# Fitting a minibinder to a plasmid stabilization protein

A tyrosine stands out from one helix of this plasmid stabilization protein, offering a broad aromatic ring for a partner to lean on. Around it lies a helical surface that mixes nonpolar and charged side chains, edged by a short strand bearing a tryptophan. The partner here is a 77-residue minibinder that meets the site with two helices.

Target sequence: MNVHWTHNAIEHLANIYEYITLNSPTYARQMVDRLTRRSAQIADQPLSGRRVPEYPAEDVRELIENPYRIIYRIKKDRIDVLAVIHGARLMPDAFEKNGG

Starting binder sequence: MLEKKIEITKALIEIVLDDINRKAEQEENAEYETVEVYDDDGEFLREYEVDAKQKALKELLIQLVVYEKRLEKKLAQ

All the structures and effects on binding described here are computed predictions, not laboratory measurements. Each step mutates the parent sequence, meaning the best binder so far, and is judged against it.

## Step 1: Leu12, Ile15 and Arg22

The binder's first helix receives phenylalanine in place of Leu12, methionine in place of Ile15 and tyrosine in place of Arg22. In the parent, Leu12 rests on the target's Leu13, Ala14, Tyr17 and Val32, and Ile15 on its Tyr17, Arg29 and Val32. Arg22 forms a salt bridge with target Asp33, close to the like charge of Arg37.

The modelled interface deteriorates sharply, and the parent stays. Phe12 keeps the leucine's partners, but Met15 loses Tyr17 and Tyr22 finds no steady contact. Looser packing and the lost salt bridge could both contribute.

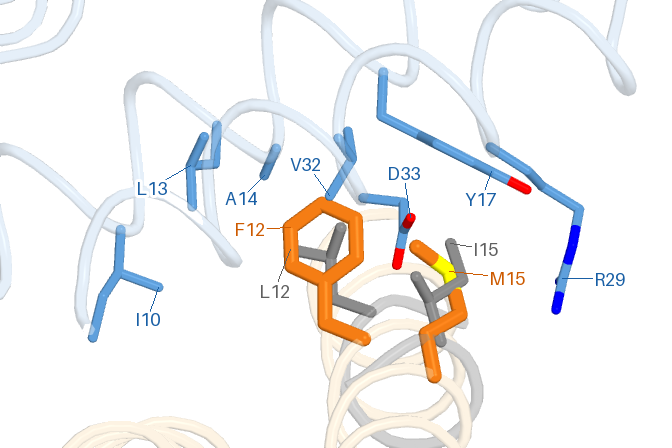
Phe12 and Met15 near target Leu13, Tyr17 and Val32, with old side chains gray, new ones orange and target residues blue. Throughout, dashed lines are the polar contacts of just the one model drawn; the discussion ignores those that don't recur across predictions.

## Step 2: Glu14, Asp19 and Gln63

The binder takes aspartate in place of Glu14 and glutamate in place of both Asp19 and Gln63. Glu14 only grazes target Arg29, while Asp19 pairs with target Arg37 near the acidic Asp33. Gln63, on the second helix, lies against the target's His4 and Trp5, hydrogen bonding to the histidine and to the tryptophan's backbone.

The modelled interface holds level, so the parent is kept. Both acid swaps preserve their contacts, and Glu63 gives up only the bond to His4. Similar shapes probably explain the tolerance.

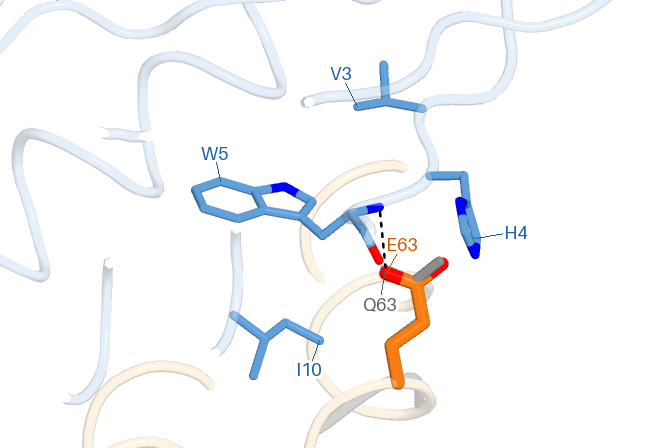
Glutamate in place of Gln63, beside target His4 and Trp5.

## Step 3: Ala11, Arg22 and Gln63

Here the binder has valine in place of Ala11, serine in place of Arg22 and arginine in place of Gln63. The old residues touch the target's Tyr17, Asp33 and His4–Trp5 strand, respectively.

A steep deterioration of the modelled interface follows, with no reliable binding pose, and the mutations are dropped. Serine cannot form a salt bridge and arginine may fit the strand poorly, but the individual effects cannot be separated.

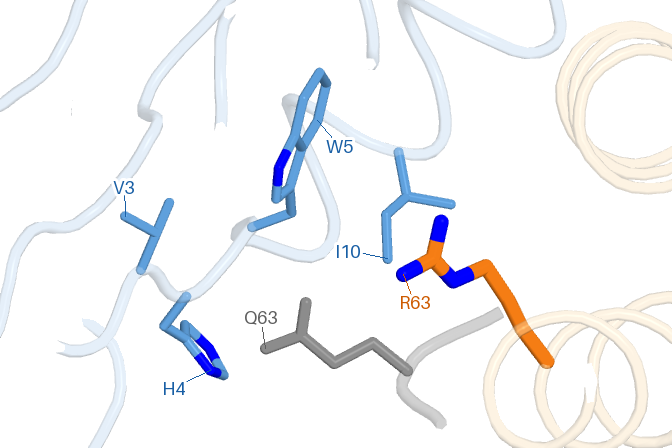
Arginine in place of Gln63, overlaid on the parent's pose near target His4 and Trp5.

## Step 4: Glu14

The only mutation is arginine in place of the binder's Glu14, which brushes target Arg29.

The modelled interface deteriorates badly and the binder can no longer be placed with confidence, so the parent stands. Such a faint contact hardly explains the loss, though a positive charge near Arg29 may be repelled.

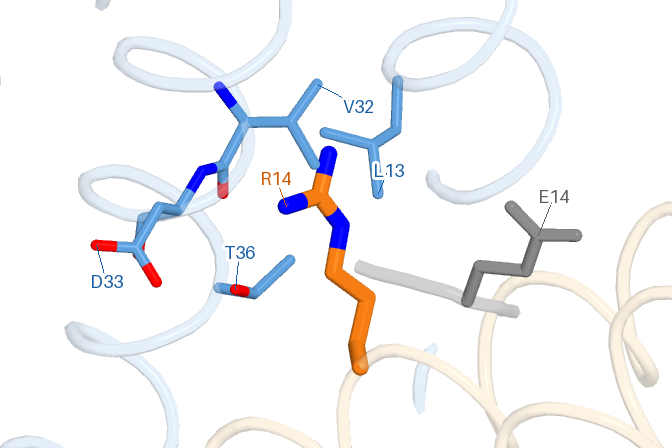
Arginine in place of Glu14, overlaid on the parent's pose with target Val32, Asp33 and Thr36.

## Step 5: Leu12, Glu14 and Gln63

This binder carries histidine in place of Leu12, aspartate in place of Glu14 and tyrosine in place of Gln63. Leu12 covers the nonpolar patch around target Leu13, Glu14 skims target Arg29, and Gln63 bonds to the target's strand.

Deterioration of the modelled interface is severe, leaving no trustworthy pose, and the parent remains. Since Asp14 was tolerated in step 2, suspicion falls on a polar histidine in a greasy patch, a bulky tyrosine against the strand, or both.

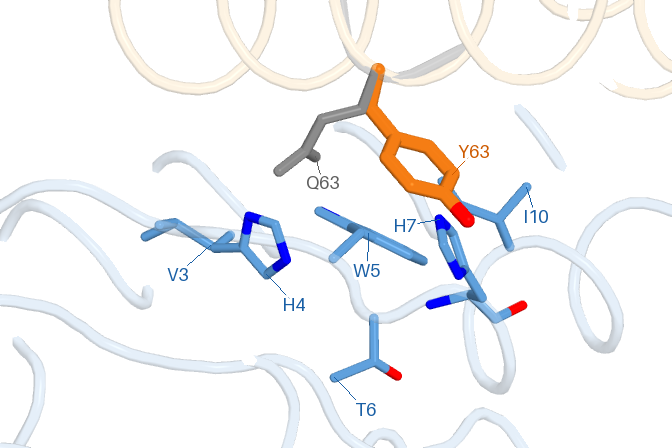
Tyrosine in place of Gln63, overlaid on the parent's pose near target His4, Trp5 and Ile10.

## Step 6: Ile8, Leu60 and Arg70

The binder gets tyrosine in place of Ile8, phenylalanine in place of Leu60 and methionine in place of Arg70. Ile8 sits on the target's Ala14, Tyr17 and Glu18, Leu60 on its Trp5 and Thr36, and Arg70 has no lasting partner.

The modelled interface deteriorates heavily, with no convincing pose, and the variant is set aside. Either aromatic ring could be too large for the space it inherits.

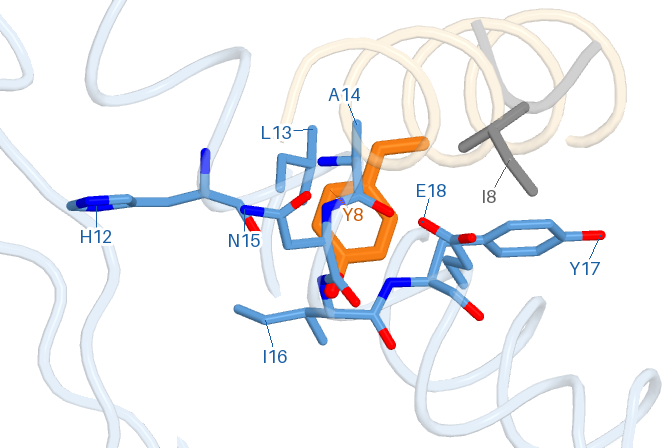
Tyrosine in place of Ile8, overlaid on the parent's pose near target Ala14, Tyr17 and Glu18.

## Step 7: Ala56

On the binder's second helix, glutamate goes in place of Ala56, which touches target Ser39.

Little changes in the modelled interface, and Ala56 is retained. The glutamate also reaches target Ala40 and Ala43 but forms no salt bridge, so the position appears to offer room without much reward.

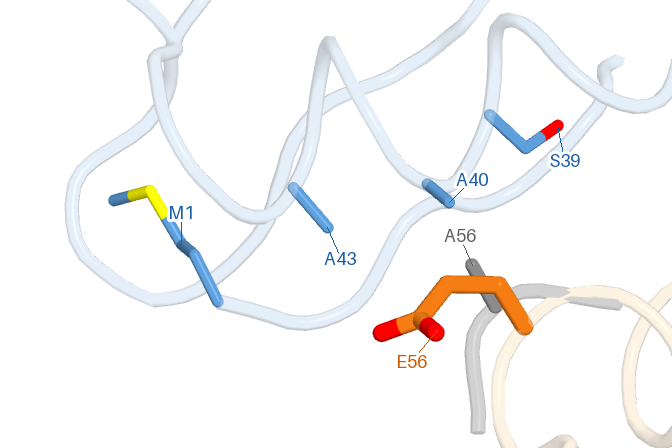
Glutamate in place of Ala56, beside target Ser39, Ala40 and Ala43.

## Step 8: Ile15

The mutation is leucine in place of the binder's Ile15, which nestles among the target's Tyr17, Arg29 and Val32.

The modelled interface deteriorates drastically and no dependable pose emerges, so isoleucine stays. These side chains are isomers, which points to shape: isoleucine's branch next to the backbone may fill this spot in a way leucine cannot.

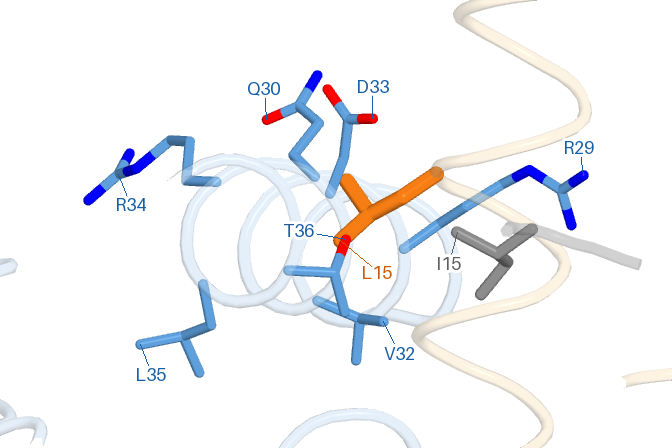
Leucine in place of Ile15, overlaid on the parent's pose near target Arg29, Val32 and Asp33.

## Step 9: Glu59

The binder takes leucine in place of Glu59, a residue in glancing contact with target Val3.

The result is a large deterioration of the modelled interface, with the pose left uncertain and the parent unchanged. The contacts do not explain it, although this edge position may prefer a polar side chain.

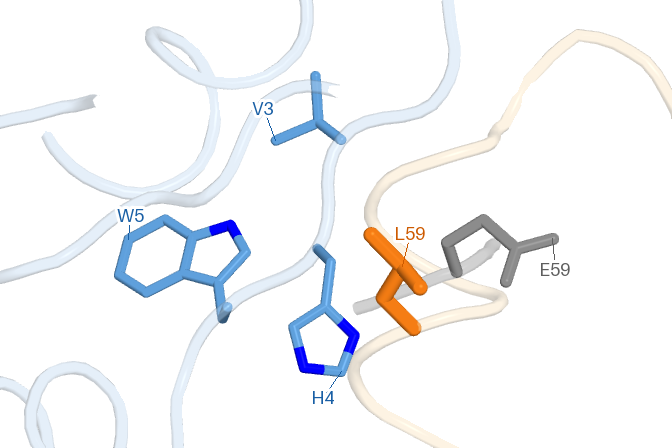
Leucine in place of Glu59, overlaid on the parent's pose near target Val3, His4 and Trp5.

## Step 10: Glu59

At the same binder position beside target Val3 comes aspartate in place of Glu59.

The modelled interface is essentially unchanged, and the mutation is not adopted. Asp59 lightly touches the target's Asn2 and Val3, consistent with polarity mattering more here than length.

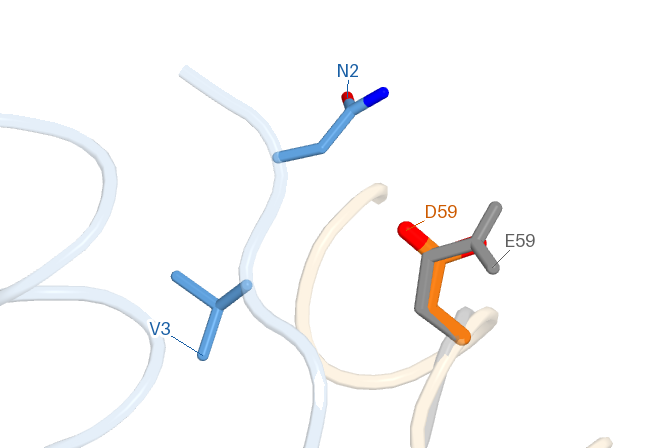
Aspartate in place of Glu59, near target Asn2 and Val3.

## Step 11: Lys4

Near the start of the binder, aspartate goes in place of Lys4, which just reaches target Glu18.

The modelled interface neither improves nor deteriorates appreciably, and the parent continues. Asp4 brings a like charge close to Glu18, but solvent probably screens the repulsion.

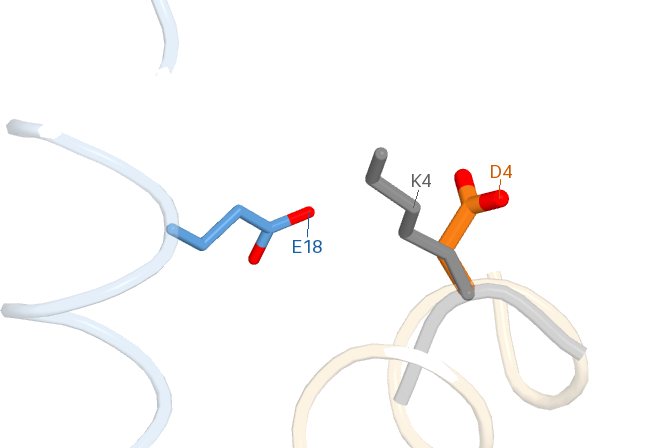
Aspartate in place of Lys4, near target Glu18.

## Step 12: Ile8, Ala11 and Glu14

The binder receives methionine in place of Ile8, phenylalanine in place of Ala11 and aspartate in place of Glu14. Ile8 and Ala11 both lean on target Tyr17, with Ile8 also covering Ala14 and Glu18, while Glu14 grazes target Arg29.

On balance the modelled interface stays level, leaving the parent in place. All the new side chains keep the old partners. Elsewhere, binder Lys5 gains a salt bridge to target Glu11, while binder Leu12 loses Tyr17 and Gln63 loses its bond to His4, so gains and losses may cancel.

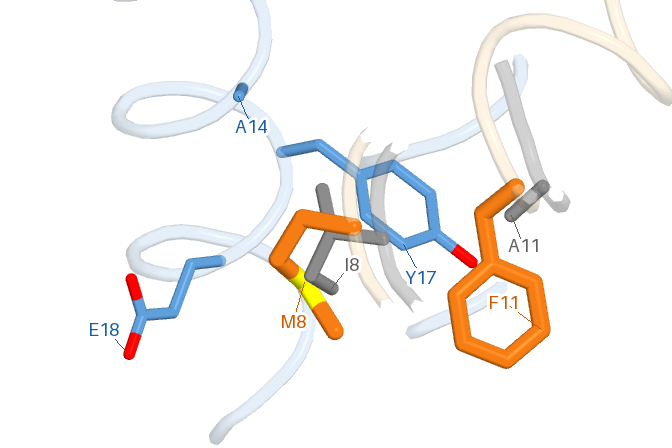
Met8 and Phe11 beside target Ala14, Tyr17 and Glu18.

## Step 13: Asp19

The mutation is alanine in place of the binder's Asp19, which forms a salt bridge with target Arg37 and lies close to target Asp33.

The modelled interface improves, and this variant becomes the parent sequence. Ala19 rests against Arg37, binder Ile15 now reaches Asp33, and binder Leu57 reaches Arg37. The gain comes despite losing both the Asp19 salt bridge and one between binder Asp18 and target Arg29. Removing an acid from beside Asp33 probably relieves repulsion and lets the surfaces settle together.

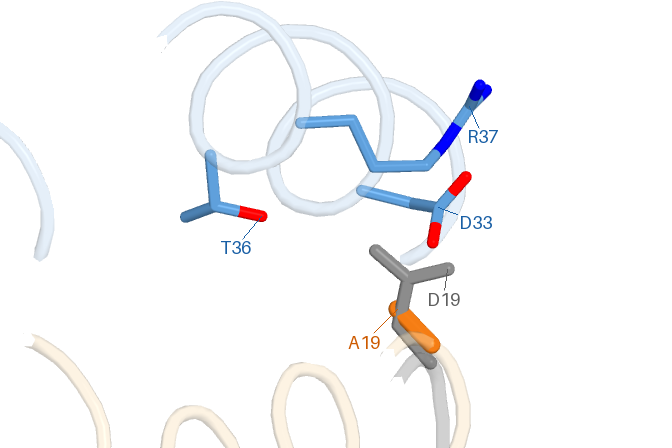
Alanine in place of Asp19, near target Asp33, Thr36 and Arg37.

## Step 14: Leu12, Ala19 and Ala56

The binder now has methionine in place of Leu12, tryptophan in place of Ala19 and leucine in place of Ala56. The old residues touch the target's Leu13–Tyr17–Val32 patch, Arg37 and Ser39, respectively.

The modelled interface deteriorates greatly, so the step 13 parent stays. The pose shifts: Met12 loses Tyr17 and Val32, Trp19 lies on Arg37 and Ala40, and Leu56 moves over to target Trp5, Ile10 and Thr36. Added bulk may lever the helices out of position, though no single mutation can be blamed.

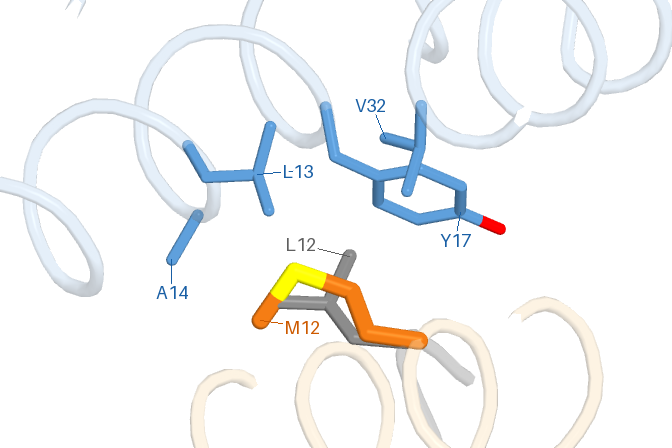
Methionine in place of Leu12, with target Leu13, Ala14, Tyr17 and Val32.

## Step 15: Lys5, Ala30 and Glu59

This binder carries arginine in place of Lys5, proline in place of Ala30 and lysine in place of Glu59. Lys5 makes only slight contact with target Glu11, as Glu59 does with target Val3. Ala30 sits in a loop with no steady target contact.

With these changes the modelled interface improves, and all three pass into the new parent. Arg5 forms salt bridges with the target's Glu11 and Glu18, hydrogen bonds to Asn15 and lies on Ala14. Lys59 rests on target Asn2, Pro30 has no steady partner, and binder Tyr67 gains a hydrogen bond to Glu11. Arginine's broad charged tip suits this acidic patch, but the credit belongs to the set.

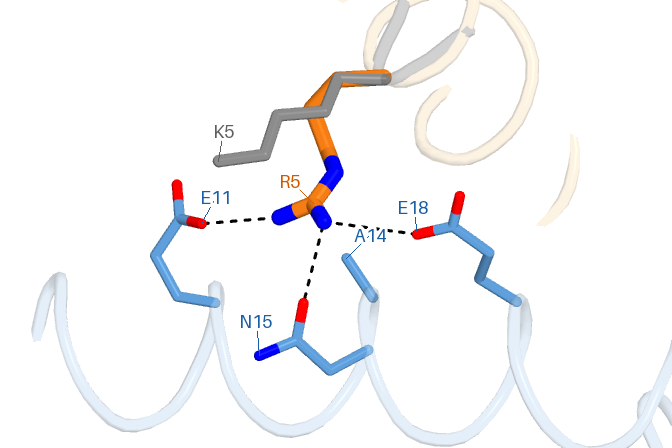
Arginine in place of Lys5, among target Glu11, Ala14, Asn15 and Glu18.

## Step 16: Arg70

Late in the binder's second helix, threonine goes in place of Arg70, which has no consistent target contact.

No real change appears in the modelled interface, and the parent is kept. Thr70 also lacks a partner, suggesting that the position lies outside the binding surface.

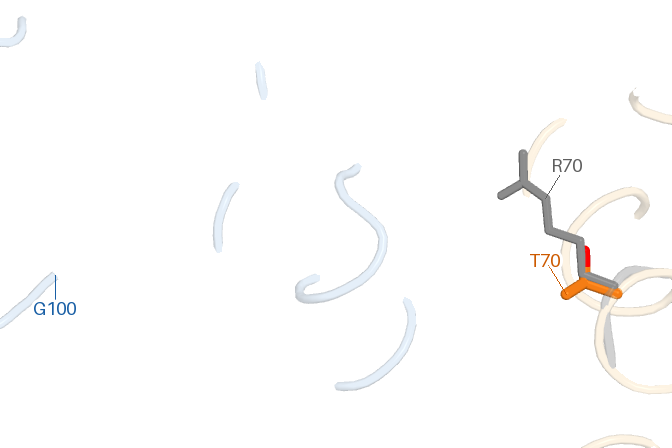
Threonine in place of Arg70, shown with target Gly100.

## Step 17: Tyr67

The mutation is arginine in place of the binder's Tyr67, which lies across the target's His7, Ile10 and Glu11 and hydrogen bonds to the glutamate.

The modelled interface comes out about even, so tyrosine remains. Arg67 keeps Ile10 and forms a salt bridge with Glu11, but it loses His7, and binder Arg5 slips off Ala14. The charge pair seems to offset the lost packing.

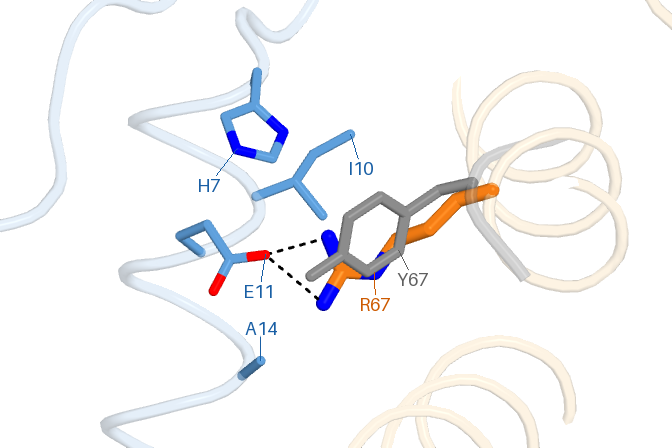
Arginine in place of Tyr67, near target His7, Ile10 and Glu11.

## Step 18: Ala19

The binder takes serine in place of Ala19, which rests on target Arg37.

The modelled interface holds steady, and alanine is retained. Ser19 hydrogen bonds to the target's Asp33 and Arg37, perhaps merely replacing bonds to water. Being small and uncharged appears to be what counts.

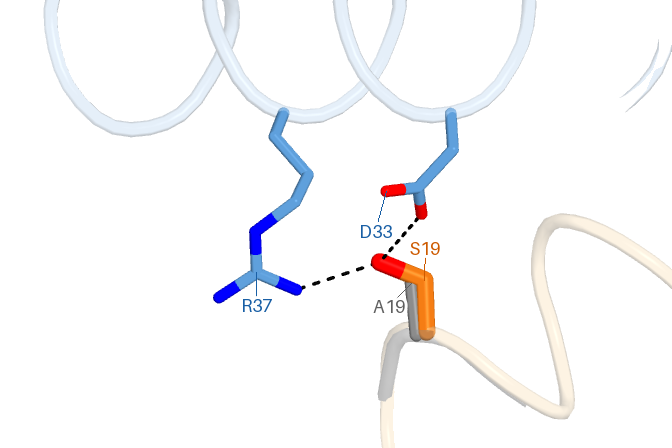
Serine in place of Ala19, beside target Asp33 and Arg37.

## The resulting binder

The best design is the step 15 sequence, which differs from the start by Arg5, Ala19, Pro30 and Lys59. Its modelled interface is greatly improved and is predicted with confidence.

Final binder sequence: MLEKRIEITKALIEIVLDAINRKAEQEENPEYETVEVYDDDGEFLREYEVDAKQKALKKLLIQLVVYEKRLEKKLAQ

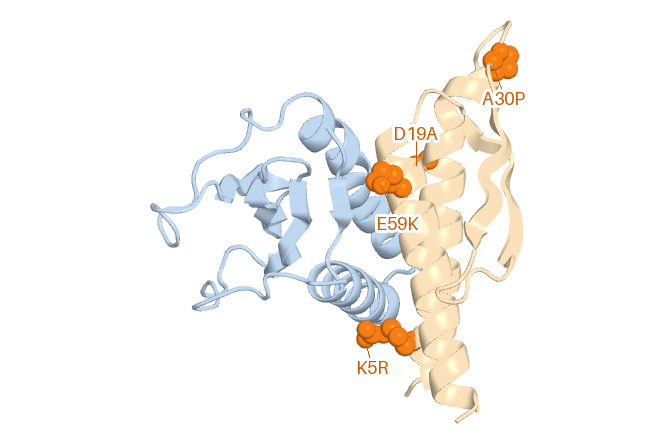
The final complex, with the target pale blue, the binder pale orange and side chains that differ from the start as orange spheres.

## What this target wants

The predictions favor a nonpolar stripe on the binder's first helix, with Ile8, Ala11, Leu12 and Ile15 gathered around target Tyr17. Ile15 does not tolerate even leucine. Every variant lacking Leu12 fares much worse, although each carries other mutations. Positions 8 and 11 have some freedom, accepting methionine and phenylalanine together.

Flanking that stripe, the favored design has arginine at position 5 facing the target's Glu11 and Glu18, a small neutral residue at 19 beside its Asp33 and Arg37, and Arg22 paired with Asp33. On the second helix, Leu57 and Leu60 cover target Thr36, and Leu60 also meets Trp5. Gln63 or a similarly shaped glutamate bonds to the strand backbone, while tyrosine or arginine at 67 serves target Ile10 and Glu11.

The predictions argue against arginine at binder position 14, an acid at 19 and leucine at 59, and less firmly against enlarging several packed side chains at once. Extra contacts alone, such as those of Glu56 or Ser19, bring no predicted gain in binding.